Scientist: The target is DNA-directed RNA polymerase subunit epsilon from Staphylococcus aureus: MAVFKVFYQHNRDEVIVRENTQSLYVEAQTEEQVRRYLKDRNFNIEFITKLEGAHLDYEKENSEHFNVEIAK

The starting nanobody, numbered sequentially along its chain, is: EVQLVESGGGVVQPGGSLRLSCAASGFTDRILEEYWYRQAAGIERELIASIERSGEKLYVKSVKGRFTISRDNSENTMYLQMNSLRAEDTGLYYCATLTYSRETRKTTEHWGQGTLVTVSS

The two are predicted to dock like this:
């Protein structure tokens, strides 16, 4: 199991600008599982990166908005 | 090739201020996140501030309220404004970026060489 940080925008009529990129966290075994878990969210997924080590600790310890969803 | 060059380090008295700069070249629209790290003698490198592509900022508690990360997208330059400096802020400061390659679908972290900050009375 690993924590993935997902960068996305909503896949609607909104103008695509990089300042509208949002992020969320998903725990899964693989990136493919993350994509499958998010399939019905109507997201335009820009990037998925594995969050581990010091980066994971940093976000866990310092972000008030750190909320990990669990993919099944 | 991505290059990061830090500048703005120096010697300052406690309570003083410095502004670090990190100039980036070799990319513009592939940057996901930007970071400042610091390393004091005998201690592992510590991630202290970050800014996401969206502009959201995050800091460790030891610098929150004293340091401000910012980015000027028109100049591809990131800054760290350091106020109310303390002796324990002494160290080598590195900028870093996380980039994404559409070709390989992988992320890569790039690092600068570091700029030295010394806070001494």
């Amino acid at each position: 199991m690993a924590v993935f940080k997902v960068f996305y925008q909503h896949n609607r009529d909104e103008v695509i600008v990089r300042e509208n990129t949002q992020s969320l966290y998903v725990e899964a075994q693989t990136e493919e599982q993350v994509r499958r878990y998010l399939k019905d969210r109507n997201f335009n997924i820009e990037f998925i990166t594995k969050l581990e080590g010091a980066h994971l600790d940093y976000e866990k310890e310092n972000s008030e908005h750190f909320n990990v969803e669990i993919a099944k | 090739e991505v290059q990061l060059v830090e500048s703005g380090g120096g010697v300052v008295q406690p309570g003083g201020s410095l502004r670090l700069s990190c100039a980036a070249s070799g990319f513009t629209d592939r940057i996901l996140e930007e970071y400042w790290y610091r390393q004091a003698a005998g201690i592992e490198r510590e991630l202290i501030a970050s800014i996401e592509r969206s502009g959201e900022k995050l800091y460790v508690k030891s610098v929150k309220g004293r340091f401000t990360i910012s980015r000027d997208n028109s100049e591809n330059t990131m800054y760290l404004q350091m106020n109310s400096l303390r002796a324990e802020d002494t160290g080598l400061y590195y900028c870093a970026t996380l980039t994404y390659s559409r070709e390989t679908r992988k992320t890569t972290e790039h690092w600068g060489q570091g700029t030295l900050v010394t806070v001494s009375s």

Colleague: The structures and binding effects here may be plausible, but all are computed rather than measured.

Scientist: What does R53→N in CDR2 do?

Colleague: It gives a predicted loss. R53 rests against target R18, while asparagine contacts and hydrogen-bonds to both target R18 and T21. The added bonds don't explain the result, and the starting nanobody remains the working design.

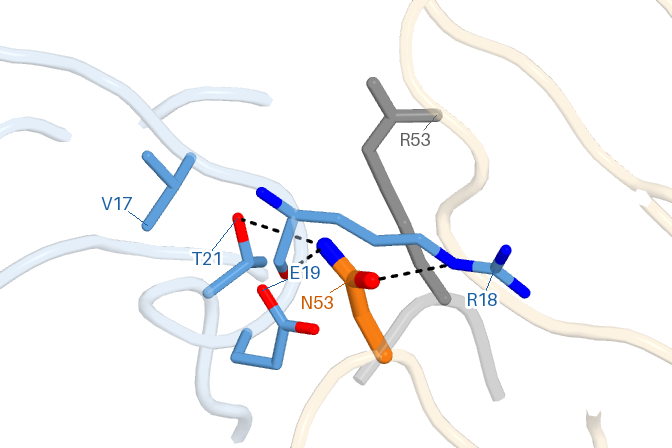
R53→N near target R18 and T21, with the old side chain gray, the new one orange and target residues blue. Each close-up shows one of several predicted models, with close polar atoms joined by dashes; a bond that most other predictions lack is treated as absent in the text.

Scientist: And E109→H, in CDR3?

Colleague: Probably a predicted loss. Either side chain only grazes target H55, and salt bridges appear elsewhere, to target R18 and E64, so the contacts offer no clear cause.

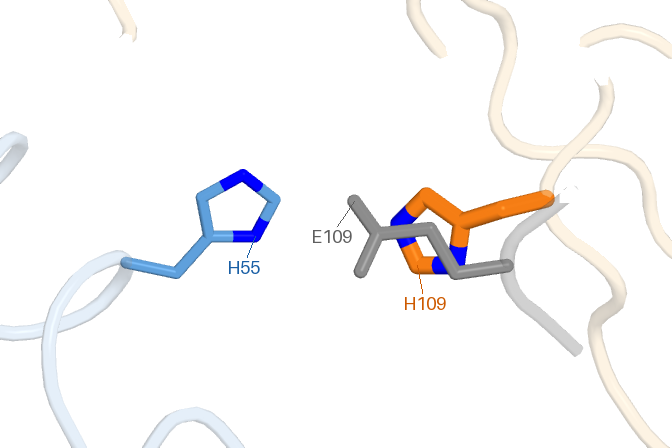
E109→H beside target H55.

Scientist: Suppose a CDR2 change joins it, as S50→A/E109→H?

Colleague: The predicted loss is large, and the binder has no reliable placement. S50 sits against target Y58 and hydrogen-bonds to it through both backbone and side chain. Alanine lacks the hydroxyl, which may matter, though it isn't tested alone.

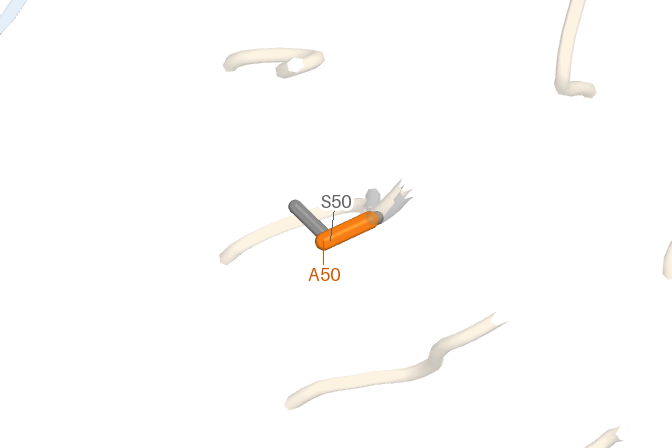
S50→A, with the old binder laid onto the new pose.

Scientist: What about reversing charges in CDR2 and CDR3 with R53→E/R105→E?

Colleague: That comes out as a predicted loss. Position 105 no longer puts a positive charge near target R35, but E53 trades contact with target R18 for a place near the acidic E19 and E46, which may repel it. Binder L32 and E33 also lose contact with target F7.

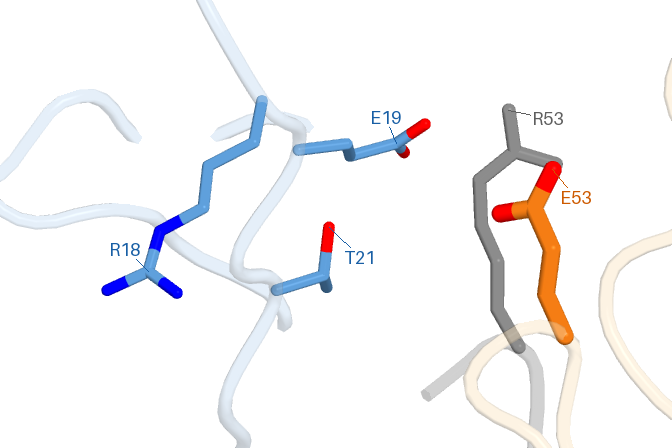
R53→E near target R18, E19 and T21.

Scientist: How does R105→G fare by itself?

Colleague: Predicted binding is about level, so it isn't kept. Glycine removes the like charge near target R35 and just brushes target F47, suggesting that the repulsion costs little.

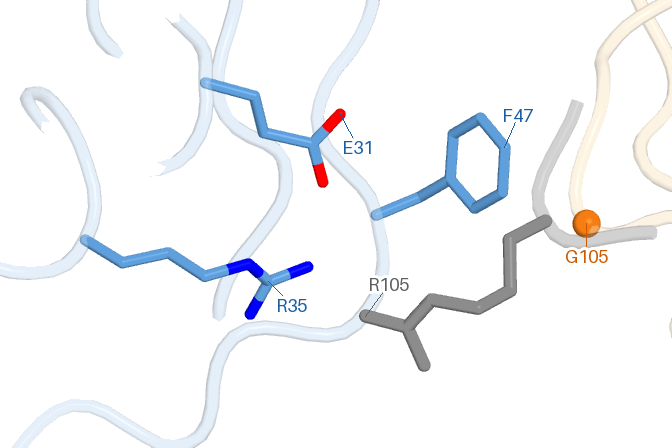
R105→G with target E31, R35 and F47.

Scientist: What happens with E109→L?

Colleague: A predicted loss follows. The faint contact with target H55 disappears, as does the hydrogen bond from binder framework Y37 to that histidine. Neither replacement improves on glutamate, but its sparse contacts leave the reason unclear.

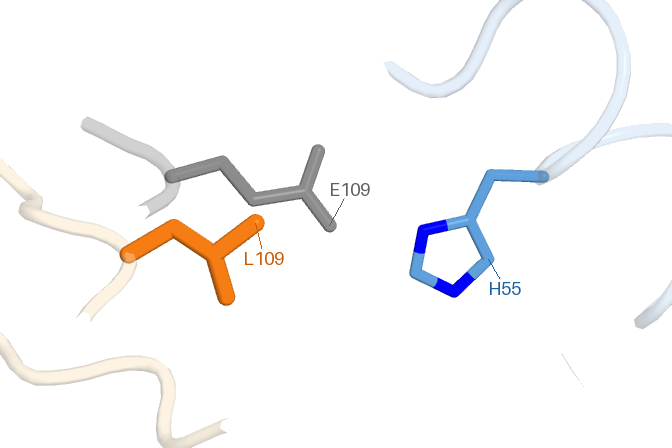
E109→L beside target H55.

Scientist: And D29→G in CDR1?

Colleague: The prediction hardly moves. D29 only skims target R18 and glycine has no lasting contact, so this side chain seems dispensable. The working design is still the original.

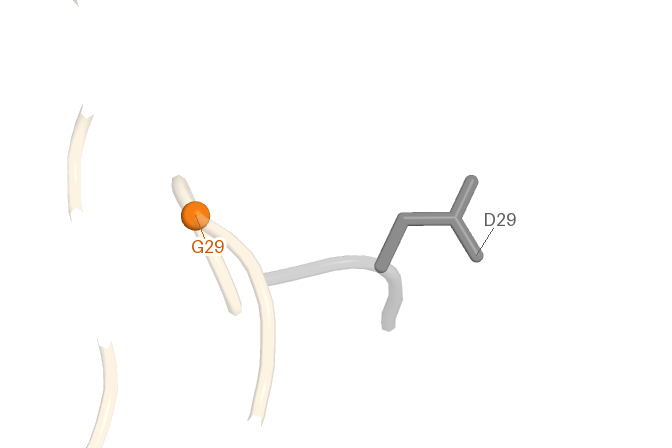
D29→G, with the old binder superimposed on the new pose.

Scientist: What does Y35→S/S54→Y do across CDR1 and CDR2?

Colleague: It brings a large predicted loss, with no dependable pose. Y35 lies against target H55, and S54 lightly touches target E19 and T21. Removing one ring may cost packing and adding the other may crowd the interface, but this round can't separate them.

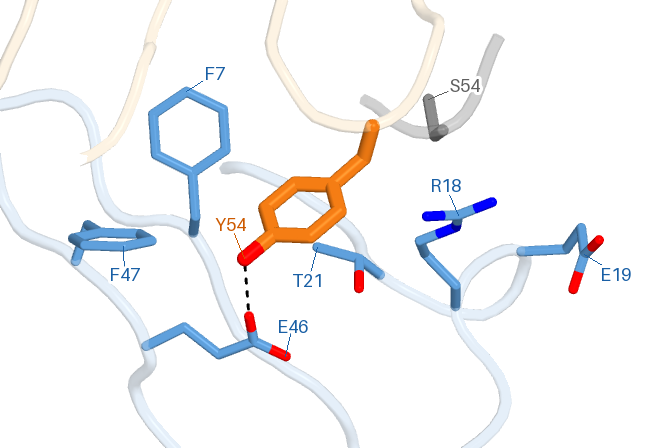
S54→Y among target F7, R18, E19, T21, E46 and F47.

Scientist: And R53→D/S54→Q, both in CDR2?

Colleague: Again the predicted loss is large, and the binder's position is uncertain. The original pair lies by target R18, E19 and T21. Aspartate might be repelled by target E19, or glutamine might be too bulky. Every variant replacing R53 has done worse, even with neutral asparagine, so repulsion can't be the whole story.

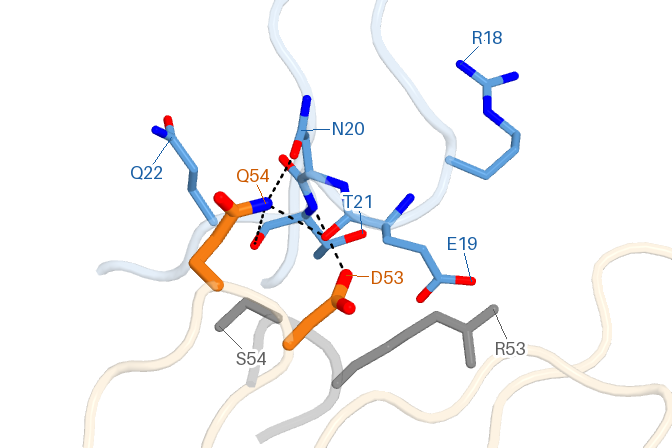
R53→D/S54→Q beside target residues R18 through Q22.

Scientist: What comes of T107→G in CDR3?

Colleague: A predicted gain, making this the working design. Threonine grazes target T49, whereas glycine grazes target F47. The larger differences lie nearby: binder L98 now packs against target F7 and F47, and binder Y100 against target E46, although binder Y37 loses its bond to target H55. Glycine's flexibility may let the loop settle onto the target's aromatic strand surface.

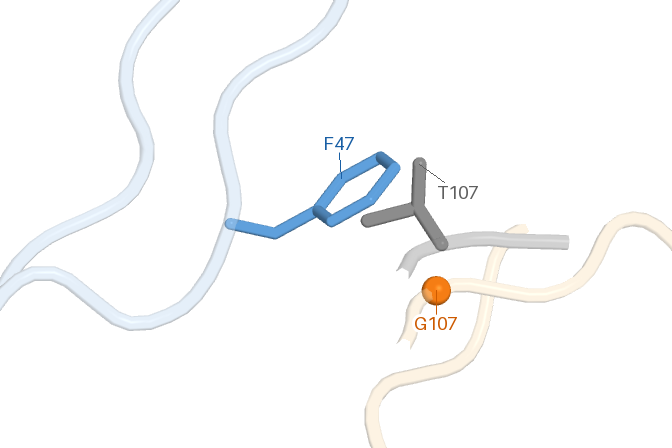
T107→G near target F47, with the old binder laid onto the new pose.

Scientist: From there, how does S50→F/E52→S in CDR2 do?

Colleague: It suffers a large predicted loss, leaving no trustworthy pose. The pair removes the hydroxyl that bonds to target Y58 and the carboxylate that forms a salt bridge with target K5 and a hydrogen bond with S23. Phenylalanine may also be too big here. Either change could be responsible.

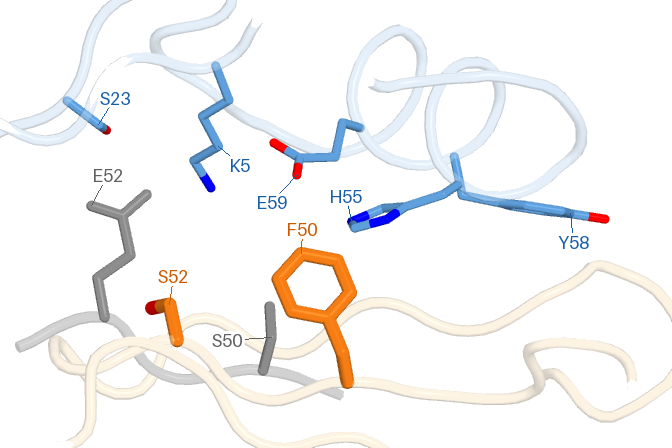
S50→F/E52→S with target K5, S23, H55, Y58 and E59.

Scientist: What about E56→H/L98→M, in CDR2 and CDR3?

Colleague: There is neither a predicted gain nor a loss, and both are dropped. Histidine gives up glutamate's contact with target H65, and methionine scarcely reaches target F47, where leucine covers both F7 and F47. Binder L58 picks up contact with target E59, perhaps compensating.

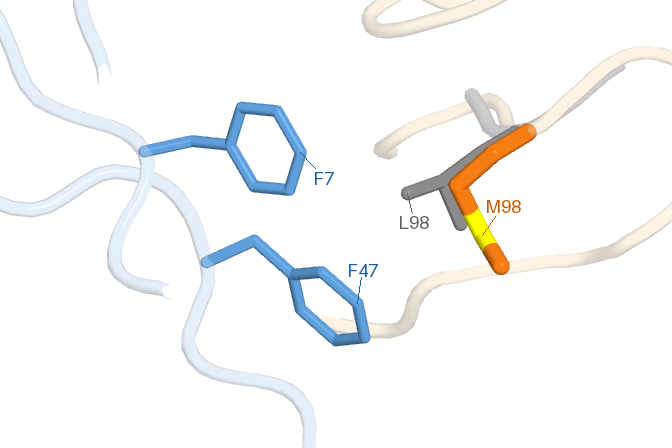
L98→M beside target F7 and F47.

Scientist: And E33→P/K106→T, in CDR1 and CDR3?

Colleague: This round shows a large predicted loss. E33 forms a salt bridge with target K5 and leans on F7, while binder K106 only brushes target F47. Neither replacement holds a contact, the binder shifts, and its L32 leaves target F7 and F47. Proline may distort CDR1, though its effect isn't isolated.

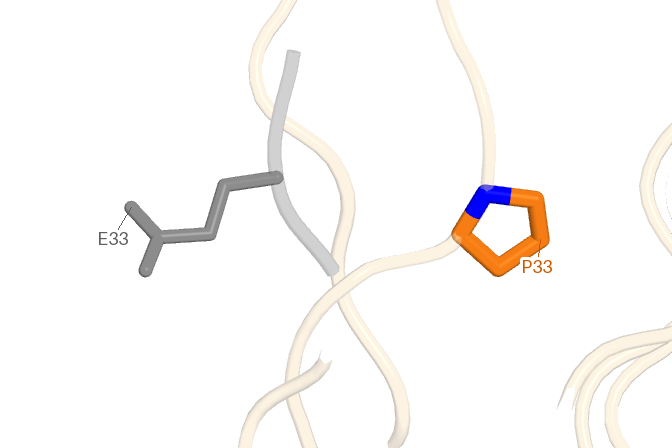
E33→P, with the old binder overlaid on the new pose.

Scientist: What does S54→G/E56→R do in CDR2?

Colleague: It yields a predicted gain, and both changes join G107 in the working design. Position 54 still just touches target T21. Arginine keeps the packing against target H65 and adds a hydrogen bond to target S23. Its long reach may help, as may glycine's backbone freedom, so the credit goes to the pair.

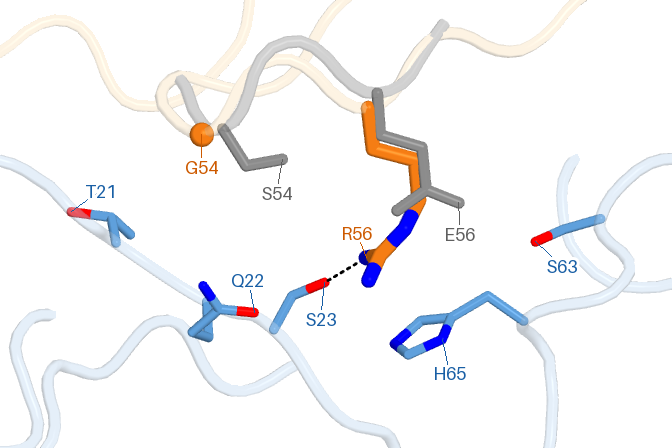
S54→G/E56→R near target T21, S23 and H65.

Scientist: Then R56→Q/L58→S, in the same region?

Colleague: Predicted binding holds about steady, and the working design stands. Glutamine stays against target H65 but loses the S23 bond. Serine retains the packing and backbone bond with target Y58 while letting go of target N62 and S63. New salt bridges, from binder R30 to target E19 and binder K64 to target E64, may offset this.

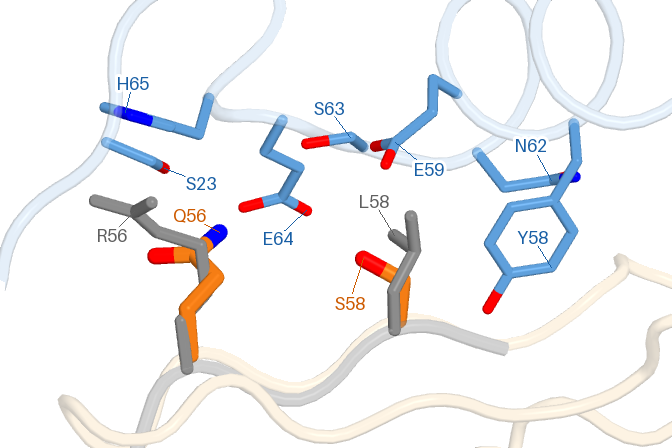
R56→Q/L58→S with target S23, Y58, N62, S63 and H65.

Scientist: How about L58→I/Y100→V, in CDR2 and CDR3?

Colleague: That is a predicted gain, so both carry forward. Isoleucine keeps leucine's backbone bond to target Y58 and its packing with target Y58, N62 and S63. Valine stays on target F47 but gives up tyrosine's packing and hydrogen bond with target E46. The contacts don't explain the improvement, though these beta-branched residues might steady the backbone.

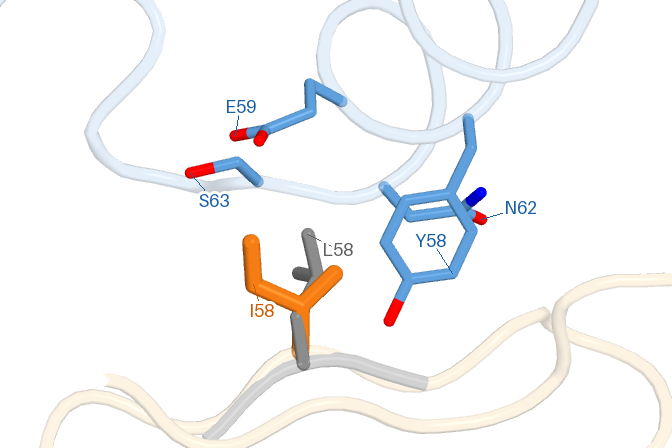
L58→I beside target Y58, E59, N62 and S63.

Scientist: And E33→S/Y59→H, in CDR1 and CDR2?

Colleague: The prediction is essentially unchanged, so neither is adopted. Serine keeps contact with target F7 and sheds both the salt bridge to target K5 and the like charge near target E59, effects that may cancel. Histidine, like tyrosine, only skims target Y58 and N62.

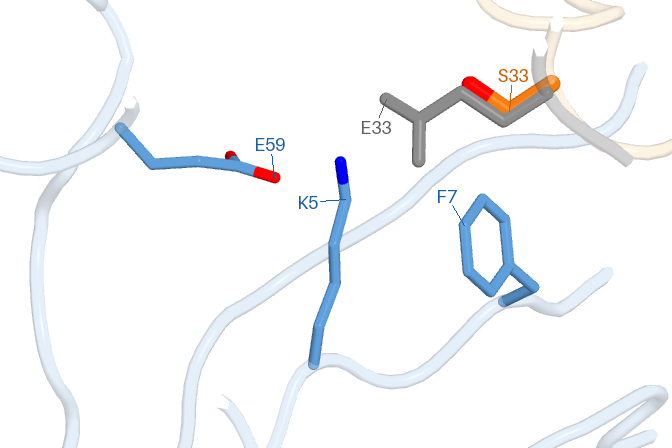
E33→S near target K5, F7 and E59.

Scientist: Which design is best overall?

Colleague: The one carrying S54→G/E56→R/L58→I/Y100→V/T107→G, with a large predicted gain over the start and a confidently modelled interface: EVQLVESGGGVVQPGGSLRLSCAASGFTDRILEEYWYRQAAGIERELIASIERGGRKIYVKSVKGRFTISRDNSENTMYLQMNSLRAEDTGLYYCATLTVSRETRKGTEHWGQGTLVTVSS

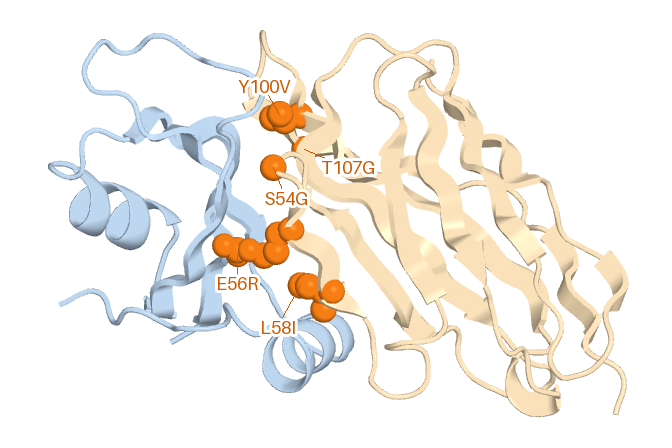
The whole final complex, with the target pale blue, the binder pale orange and side chains that differ from the start as orange spheres.

Scientist: So what does this target want from a binder?

Colleague: The predictions favor covering two aromatic patches. On the strands, target F7 and F47 take hydrophobic side chains, binder L32, L98 and V100, apparently helped by glycine at 107. On the helix, target H55 and Y58 meet binder Y35 and the aliphatic L47, I58 and V60, with a small, hydrogen-bonding serine at 50.

Around these patches, the favored design pairs acidic E52 and E33 with target K5, although serine is tolerated at 33. It also combines glycine at 54 with an arginine at 56 that reaches target S23 and H65.

The predictions argue for keeping binder R53 and probably E109. With less certainty, because the changes come in pairs, they argue against replacing Y35, S50 or E52, and against an acid at 53, bulk at 54 or proline at 33. Extra hydrogen bonds alone don't ensure a predicted gain.